# Tuning a minibinder against the RecR Toprim domain

An arginine projects from a helix on the Toprim domain of recombination protein RecR from Rhodopirellula baltica, offering a partner both a positive charge and hydrogen bonds. The same site includes a short strand and a second helix bearing a proline and leucines. Here a 63-residue minibinder is altered step by step against that surface. Every structure and binding effect below is a model's prediction, and experiments might tell a different story.

Target sequence: TRLCVVEQPRDLLSLDASGVYSGLYHVLLGRIAPLDGITPDQLTIDSLVERVRTGNFSEIIMATNPTVEGDGTSLYLSNLMQEFPVEITRLARGIT

Starting binder: PPRRTRVLRMTEPNLDVLAMLVARLGKVDIRVRGGVIRLTLHPPPSMSEAEFDRLVDDAEAQL

Predicted structure:
């Protein structure tokens, strides 16, 4: 079972329209942006970690936006979950 | 109290309702197929069955 992590609800609609993924989504409701005062505790990160820890996911697909903050958010999450028995991958995001 | 899931379908996406449910519940199974968003909602341990049902009923009424 796969889980695709996106920043905002509209991102999952964009991915669905592109047809590159069909499965479960987790919505962070933002990105880590320290200069804007957005820290990890303001996102649904605790819920994501608990969901992955207690679930039967084989793969977590990082689909944050292709920005510095999106990449940083994905890296943060990958490090946070690196000890879990799941494969963490990055979804290739082109122009849609 | 028994843990029951609820299912919602958004044939027209309501992103504010989706965001609210994710924020309040945490564990929301979200699938998209053909532009229809299907949510499987799980009651958090801290939320009573009655509160969960009211939240889901209110969310459904906004769709």
């Amino acid at each position: 079972t796969r889980l695709c992590v996106v920043e905002q609800p509209r991102d999952l609609l964009s991915l669905d329209a592109s047809g590159v993924y069909s499965g479960l989504y987790h919505v962070l409701l933002g990105r880590i942006a320290p200069l804007d005062g957005i820290t990890p505790d303001q996102l649904t990160i605790d819920s994501l970690v608990e969901r992955v820890r207690t679930g039967n996911f084989s793969e977590i697909i990082m689909a944050t936006n292709p920005t510095v903050e999106g990449d940083g958010t994905s890296l943060y999450l990958s490090n946070l979950m690196q000890e879990f028995p799941v494969e963490i991958t990055r979804l290739a995001r082109g122009i849609t | 109290p028994p843990r029951r899931t609820r299912v919602l379908r958004m044939t027209e996406p309501n992103l504010d309702v989706l965001a609210m449910l994710v924020a309040r519940l945490g564990k929301v199974d979200i699938r998209v197929r053909g532009g229809v968003i299907r949510l499987t909602l799980h009651p958090p341990p801290s939320m009573s069955e009655a509160e969960f049902d009211r939240l889901v009923d209110d969310a459904e009424a906004q769709l």

At the start, the binder's Lys27, Val28 and Asp29 gather around that arginine, target Arg51. Further along the binder's second strand, Ile30 makes a backbone hydrogen bond with target Tyr25, and Val32 lies against target Leu12, Asp16 and Tyr25. The binder's first helix contributes Leu15, Leu18 and Val22. Each new design is built from, and compared with, the best one so far, called the working design.

Design 1. Leu18Ile is predicted to be beneficial. In the binder's first helix, either side chain rests on target Pro9, while elsewhere binder Ile30 and Val32 stop nestling against target Tyr25. Isoleucine branches closer to the backbone and may sit a little differently, but the contacts do not explain the gain. This becomes the working design.

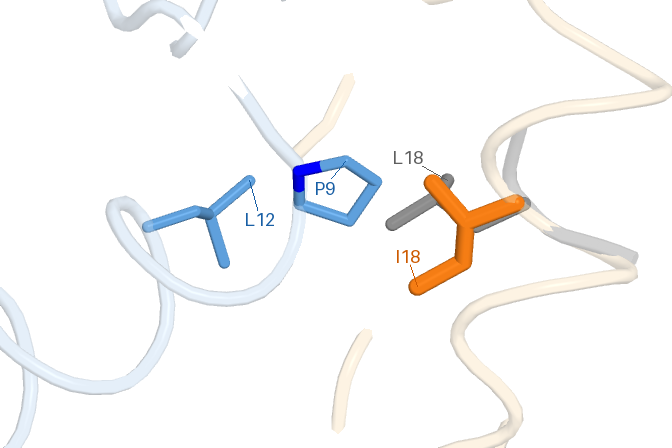
Leu18Ile near target Pro9 and Leu12, with the old side chain in gray, the new one in orange and target residues in blue. Only one of the repeated predictions is pictured each time, with dashes for its possible hydrogen bonds; some don't hold up in repeat predictions, and the text doesn't count them.

Design 2. Leu15Glu/Asp29Tyr brings a large predicted loss and is dropped. Binder Leu15 touches target Pro9, Arg10 and Leu13; glutamate gives up Leu13 and adds a hydrogen bond to the Arg10 backbone. On the second strand, Tyr29 leans on target Leu24 and Arg51 but cannot reproduce aspartate's salt bridge to the arginine. The missing charge pair, the new charge on a largely nonpolar patch, or both could be responsible.

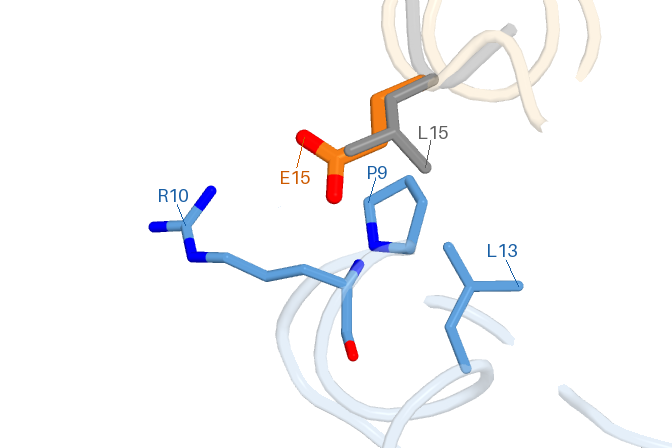
Leu15Glu with target Pro9, Arg10 and Leu13.

Design 3. Arg33Glu/Glu49Asp gives a predicted gain, and both changes are carried forward. Position 33 lies in the binder's second strand and position 49 in its second helix, and neither has a lasting contact with the target before or after. Reversing one charge and shortening an acidic side chain might affect the binder's fold or overall electrostatics, though neither change can be credited alone.

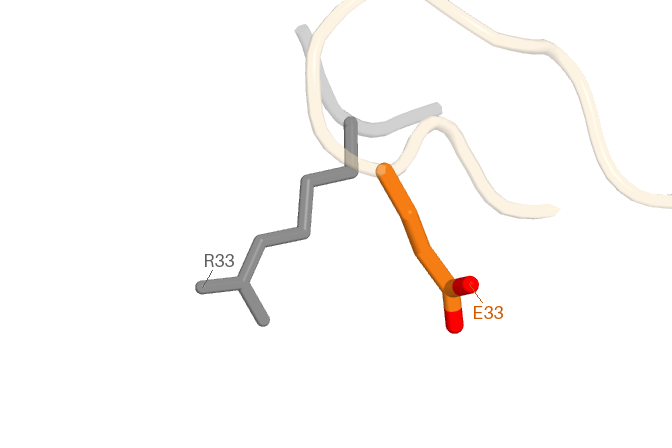
Arg33Glu, with no target residue near enough to draw.

Design 4. Ile18Tyr is predicted to be strongly deleterious, so Ile18 stays. The tyrosine leaves target Pro9 for Val27 and Leu29, hydrogen bonding to the Val27 backbone. Some contacts appear elsewhere, but binder Leu15 loses target Arg10 and Leu13, and binder Val22 loses target Val27. The ring seems too large for this spot, winning its new interactions by displacing the helix.

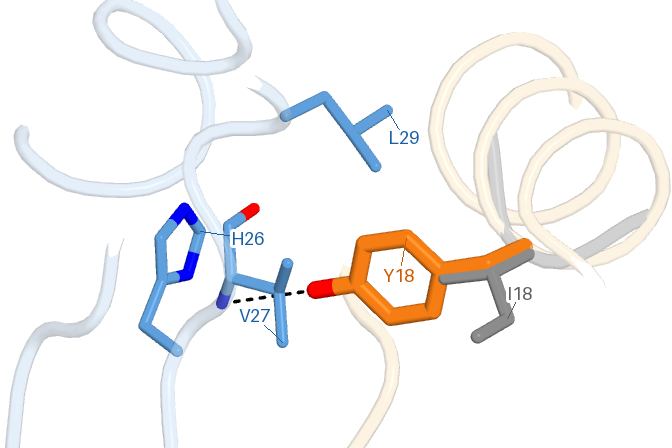
Ile18Tyr with target His26, Val27 and Leu29, the old binder overlaid on the new pose.

Design 5. Leu15Ile comes out neutral in the prediction and is not adopted. Isoleucine keeps the first helix in touch with target Pro9 and Arg10 but no longer reaches Leu13. That particular contact appears dispensable when a similar nonpolar side chain covers the rest of the patch.

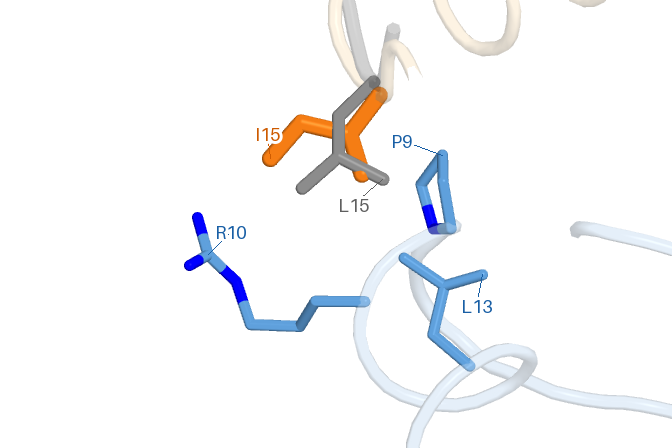
Leu15Ile beside target Pro9, Arg10 and Leu13.

Design 6. For Asp29Lys, the prediction is a large loss, and the working design stands. The salt bridge to target Arg51 depends on aspartate's negative charge, and lysine would put like charges side by side. Repulsion is a plausible cause, but the variant cannot be placed reliably on the target, so its contacts are unknown.

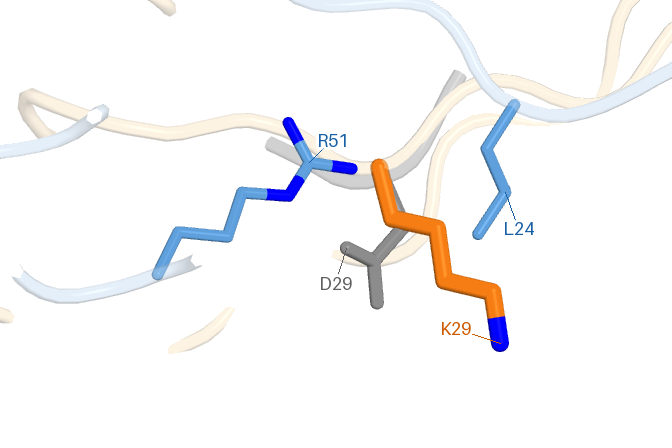
Asp29Lys with target Leu24 and Arg51, the variant overlaid on the earlier design's pose.

Design 7. Leu15Gln/Asp29Trp is predicted to be highly deleterious and is set aside. Binder Gln15 keeps target Pro9 but trades Arg10 and Leu13 for Leu29 and a hydrogen bond to Gln8. Binder Trp29 lies against target Leu24 and Phe57, with no salt bridge to Arg51. Among other shifts, binder Val22 comes away from target Val27 and Leu29. As in design 2, a polar residue at 15 arrives with an aromatic one at 29, so their effects cannot be separated.

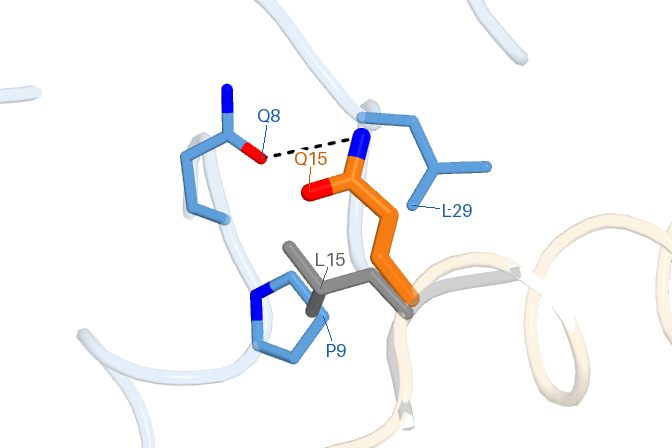
Leu15Gln with target Gln8, Pro9 and Leu29, the old binder superimposed on the new pose.

Design 8. Arg9Asn is predicted to be neutral. This position in the binder's first strand makes no persistent contact with the target as either residue, which may be why removing its charge matters so little. The working design keeps its arginine.

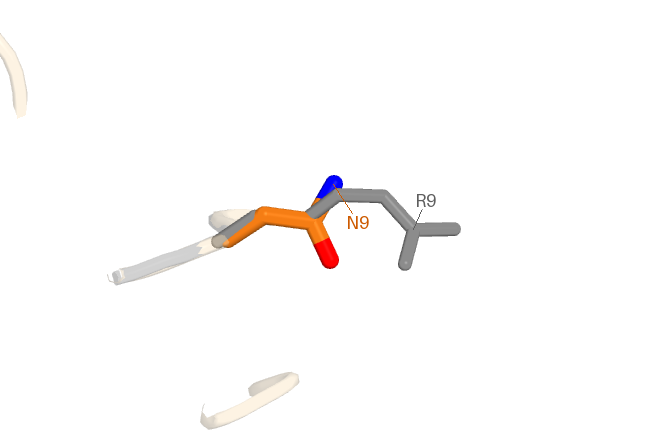
Arg9Asn, with no target residue within drawing range.

Design 9. Ile18Leu/Lys27Gln produces a predicted loss and is not kept. Binder residue 18 still sits on target Pro9. In the loop before the second strand, Gln27 touches target Arg51 as lysine does and also reaches Ser47. An added contact thus accompanies a poorer result, and the contacts do not reveal which change is costly.

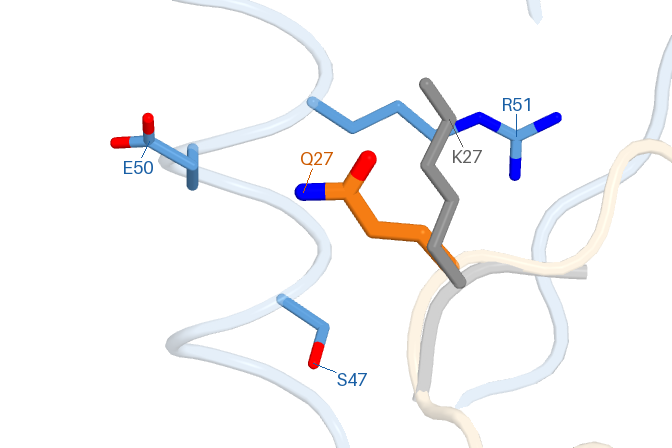
Lys27Gln near target Ser47, Glu50 and Arg51.

Design 10. With Leu15Tyr/Val28Ile, the predicted effect is neutral, and neither change is retained. Binder Tyr15 covers target Pro9 and Arg10 but not Leu13, much like the isoleucine in design 5. Binder residue 28 hydrogen bonds to target Arg51 through its backbone, which isoleucine supplies just as valine does. The second strand also picks up contacts with target Leu12, Leu24 and Tyr25, without a net benefit.

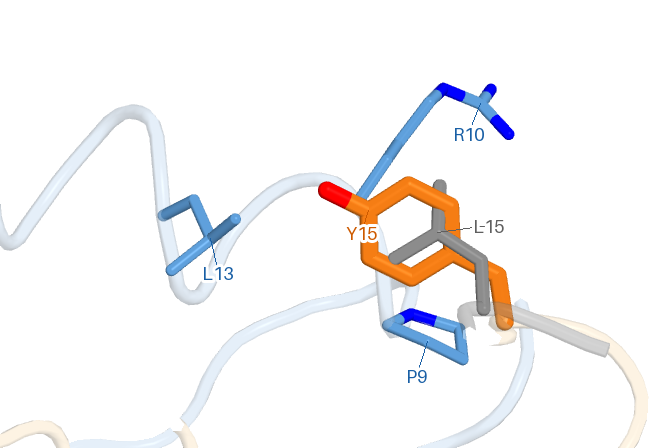
Leu15Tyr alongside target Pro9, Arg10 and Leu13.

Design 11. His42Gln is predicted to be deleterious, so histidine remains. Neither residue in this binder loop engages the target consistently, leaving the loss unexplained by interface contacts. The histidine may help to support the binder's own structure.

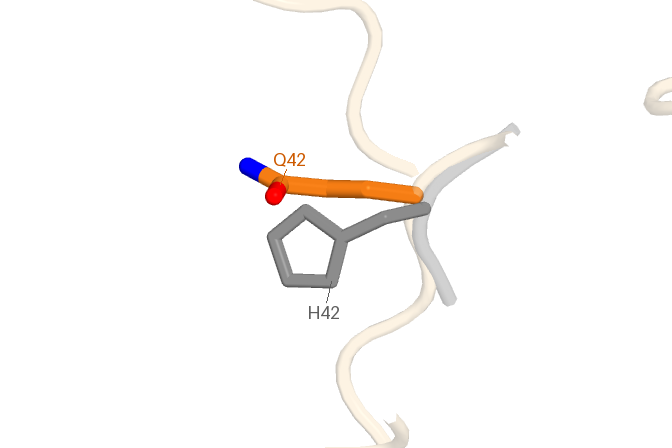
His42Gln, with no target residue close enough to show.

Design 12. Ile18Leu/Asp49Glu leads to a predicted loss and is discarded. Both changes restore starting residues: binder Leu18 meets target Pro9 as isoleucine does, and binder residue 49 still has no stable contact with the target. The result is consistent with designs 1 and 3, but the contacts offer no reason for it, and either reversal could contribute.

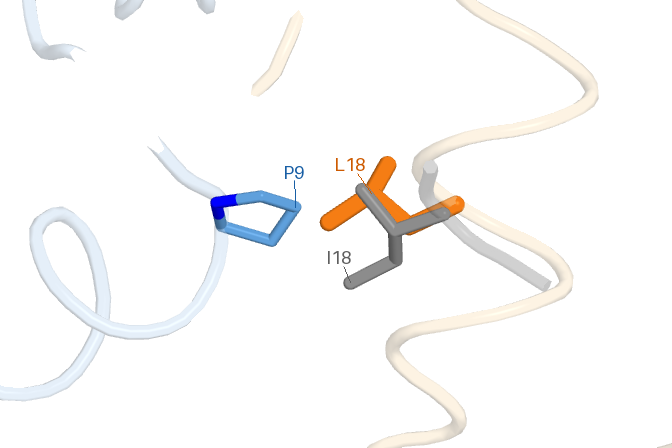
Ile18Leu next to target Pro9.

Design 13. Val32Glu carries a large predicted loss, and valine is retained. In the working design, this second-strand valine rests against target Asp16. Glutamate would bring one carboxylate close to another, so repulsion is a likely explanation. With no trustworthy bound arrangement for the variant, that remains an inference from the valine's position.

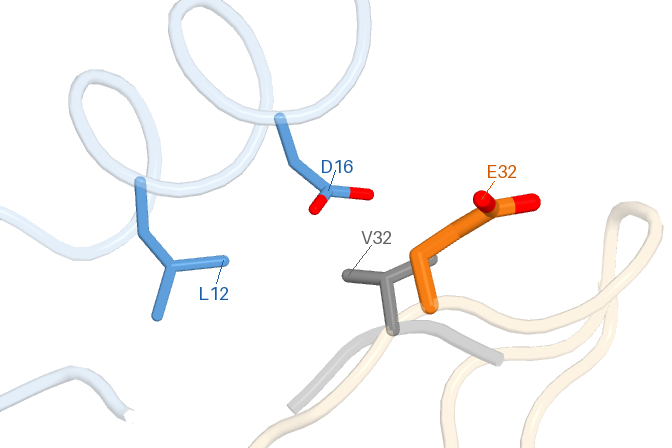
Val32Glu with target Leu12 and Asp16.

Design 14. Asp29Asn/Val32Glu is predicted to be strongly deleterious and goes no further. Asparagine removes the charge that pairs with target Arg51, while glutamate again replaces the valine beside target Asp16. How this variant would dock is uncertain. Since Val32Glu alone already gives a large predicted loss, the design says little about asparagine at 29.

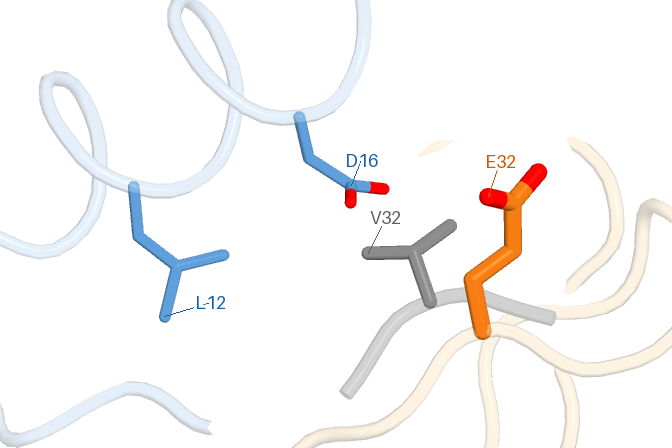
The Val32Glu change of this pair, near target Leu12 and Asp16.

Design 15. Ile30Phe results in a predicted loss, so isoleucine stays. Phenylalanine preserves the backbone hydrogen bond to target Tyr25 and the contact with Leu12, and now presses against Tyr25 and Val27 as well. Despite further new contacts elsewhere, binder Leu15 loses target Arg10 and Leu13, and binder Val22 loses target Val27. The same losses occur in design 4, suggesting that extra bulk here also unseats the first helix.

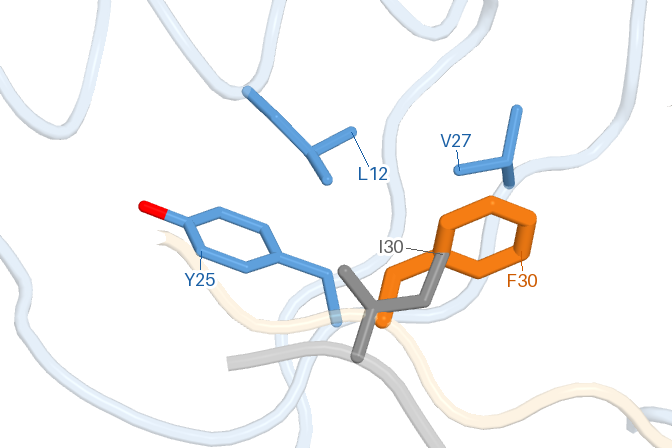
Ile30Phe among target Leu12, Tyr25 and Val27.

Design 16. Pro13Asn/Ile18Leu is predicted to be beneficial and becomes the working design. In the loop before the first helix, binder Pro13 touches target Leu13, whereas Asn13 has no regular partner on the target. Binder Leu18 stays on target Pro9, binder Ile30 settles against target Tyr25 again, and binder Val22 loses target Val27. Replacing a rigid proline might let the helix seat more comfortably. Ile18Leu appears in losing designs 9 and 12, but Pro13Asn is never tried alone, so the gain belongs to the pair.

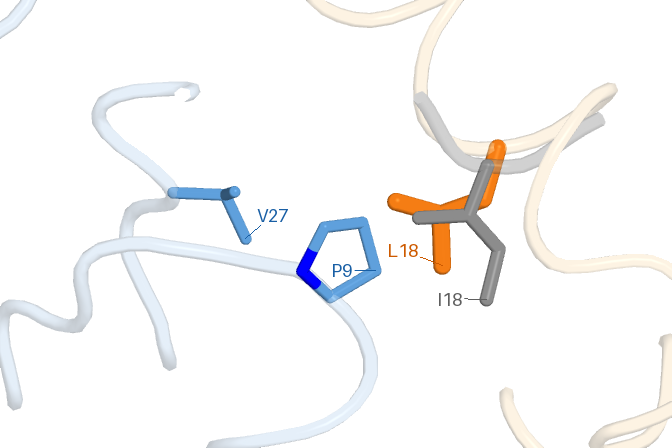
Ile18Leu with target Pro9 and Val27.

Design 16 is the best overall, with a large predicted gain over the start and a confidently modelled interface. Its net changes are Pro13Asn/Arg33Glu/Glu49Asp, since position 18 has returned to leucine. None of the new residues holds a steady contact with the target, so their benefit is presumably indirect.

Final binder: PPRRTRVLRMTENNLDVLAMLVARLGKVDIRVEGGVIRLTLHPPPSMSDAEFDRLVDDAEAQL

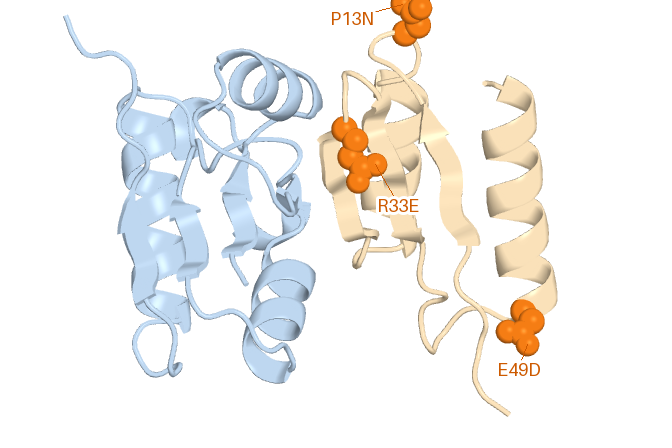
The whole final complex, with the target in pale blue, the binder in pale orange and side chains that differ from the start as orange spheres.

Against this target, the predictions favor a strand and a helix working together. On the binder's strand, they favor an acidic Asp29 paired with target Arg51, supported by the Val28 backbone and the neighboring Lys27. Binder position 30 bonds to the backbone of target Tyr25 and does better as isoleucine than as phenylalanine, while position 32 suits a small, uncharged valine beside target Asp16. Binder Arg31 on target Gly23 and Leu24, and binder Ile37 on target Leu13, extend the interface, though neither is varied.

On the helix, the predictions favor leucine or isoleucine at 18 against target Pro9, with binder Val22 resting on target Leu29. Position 15 appears more forgiving, accepting leucine, isoleucine or, alongside Val28Ile, tyrosine. The changes to avoid are large rings at 18 or 30, a positive charge at 29, a negative charge at 32, and a polar residue at 15 combined with an aromatic one at 29. Positions without direct contacts also deserve care, since changes there bring both predicted gains and predicted losses.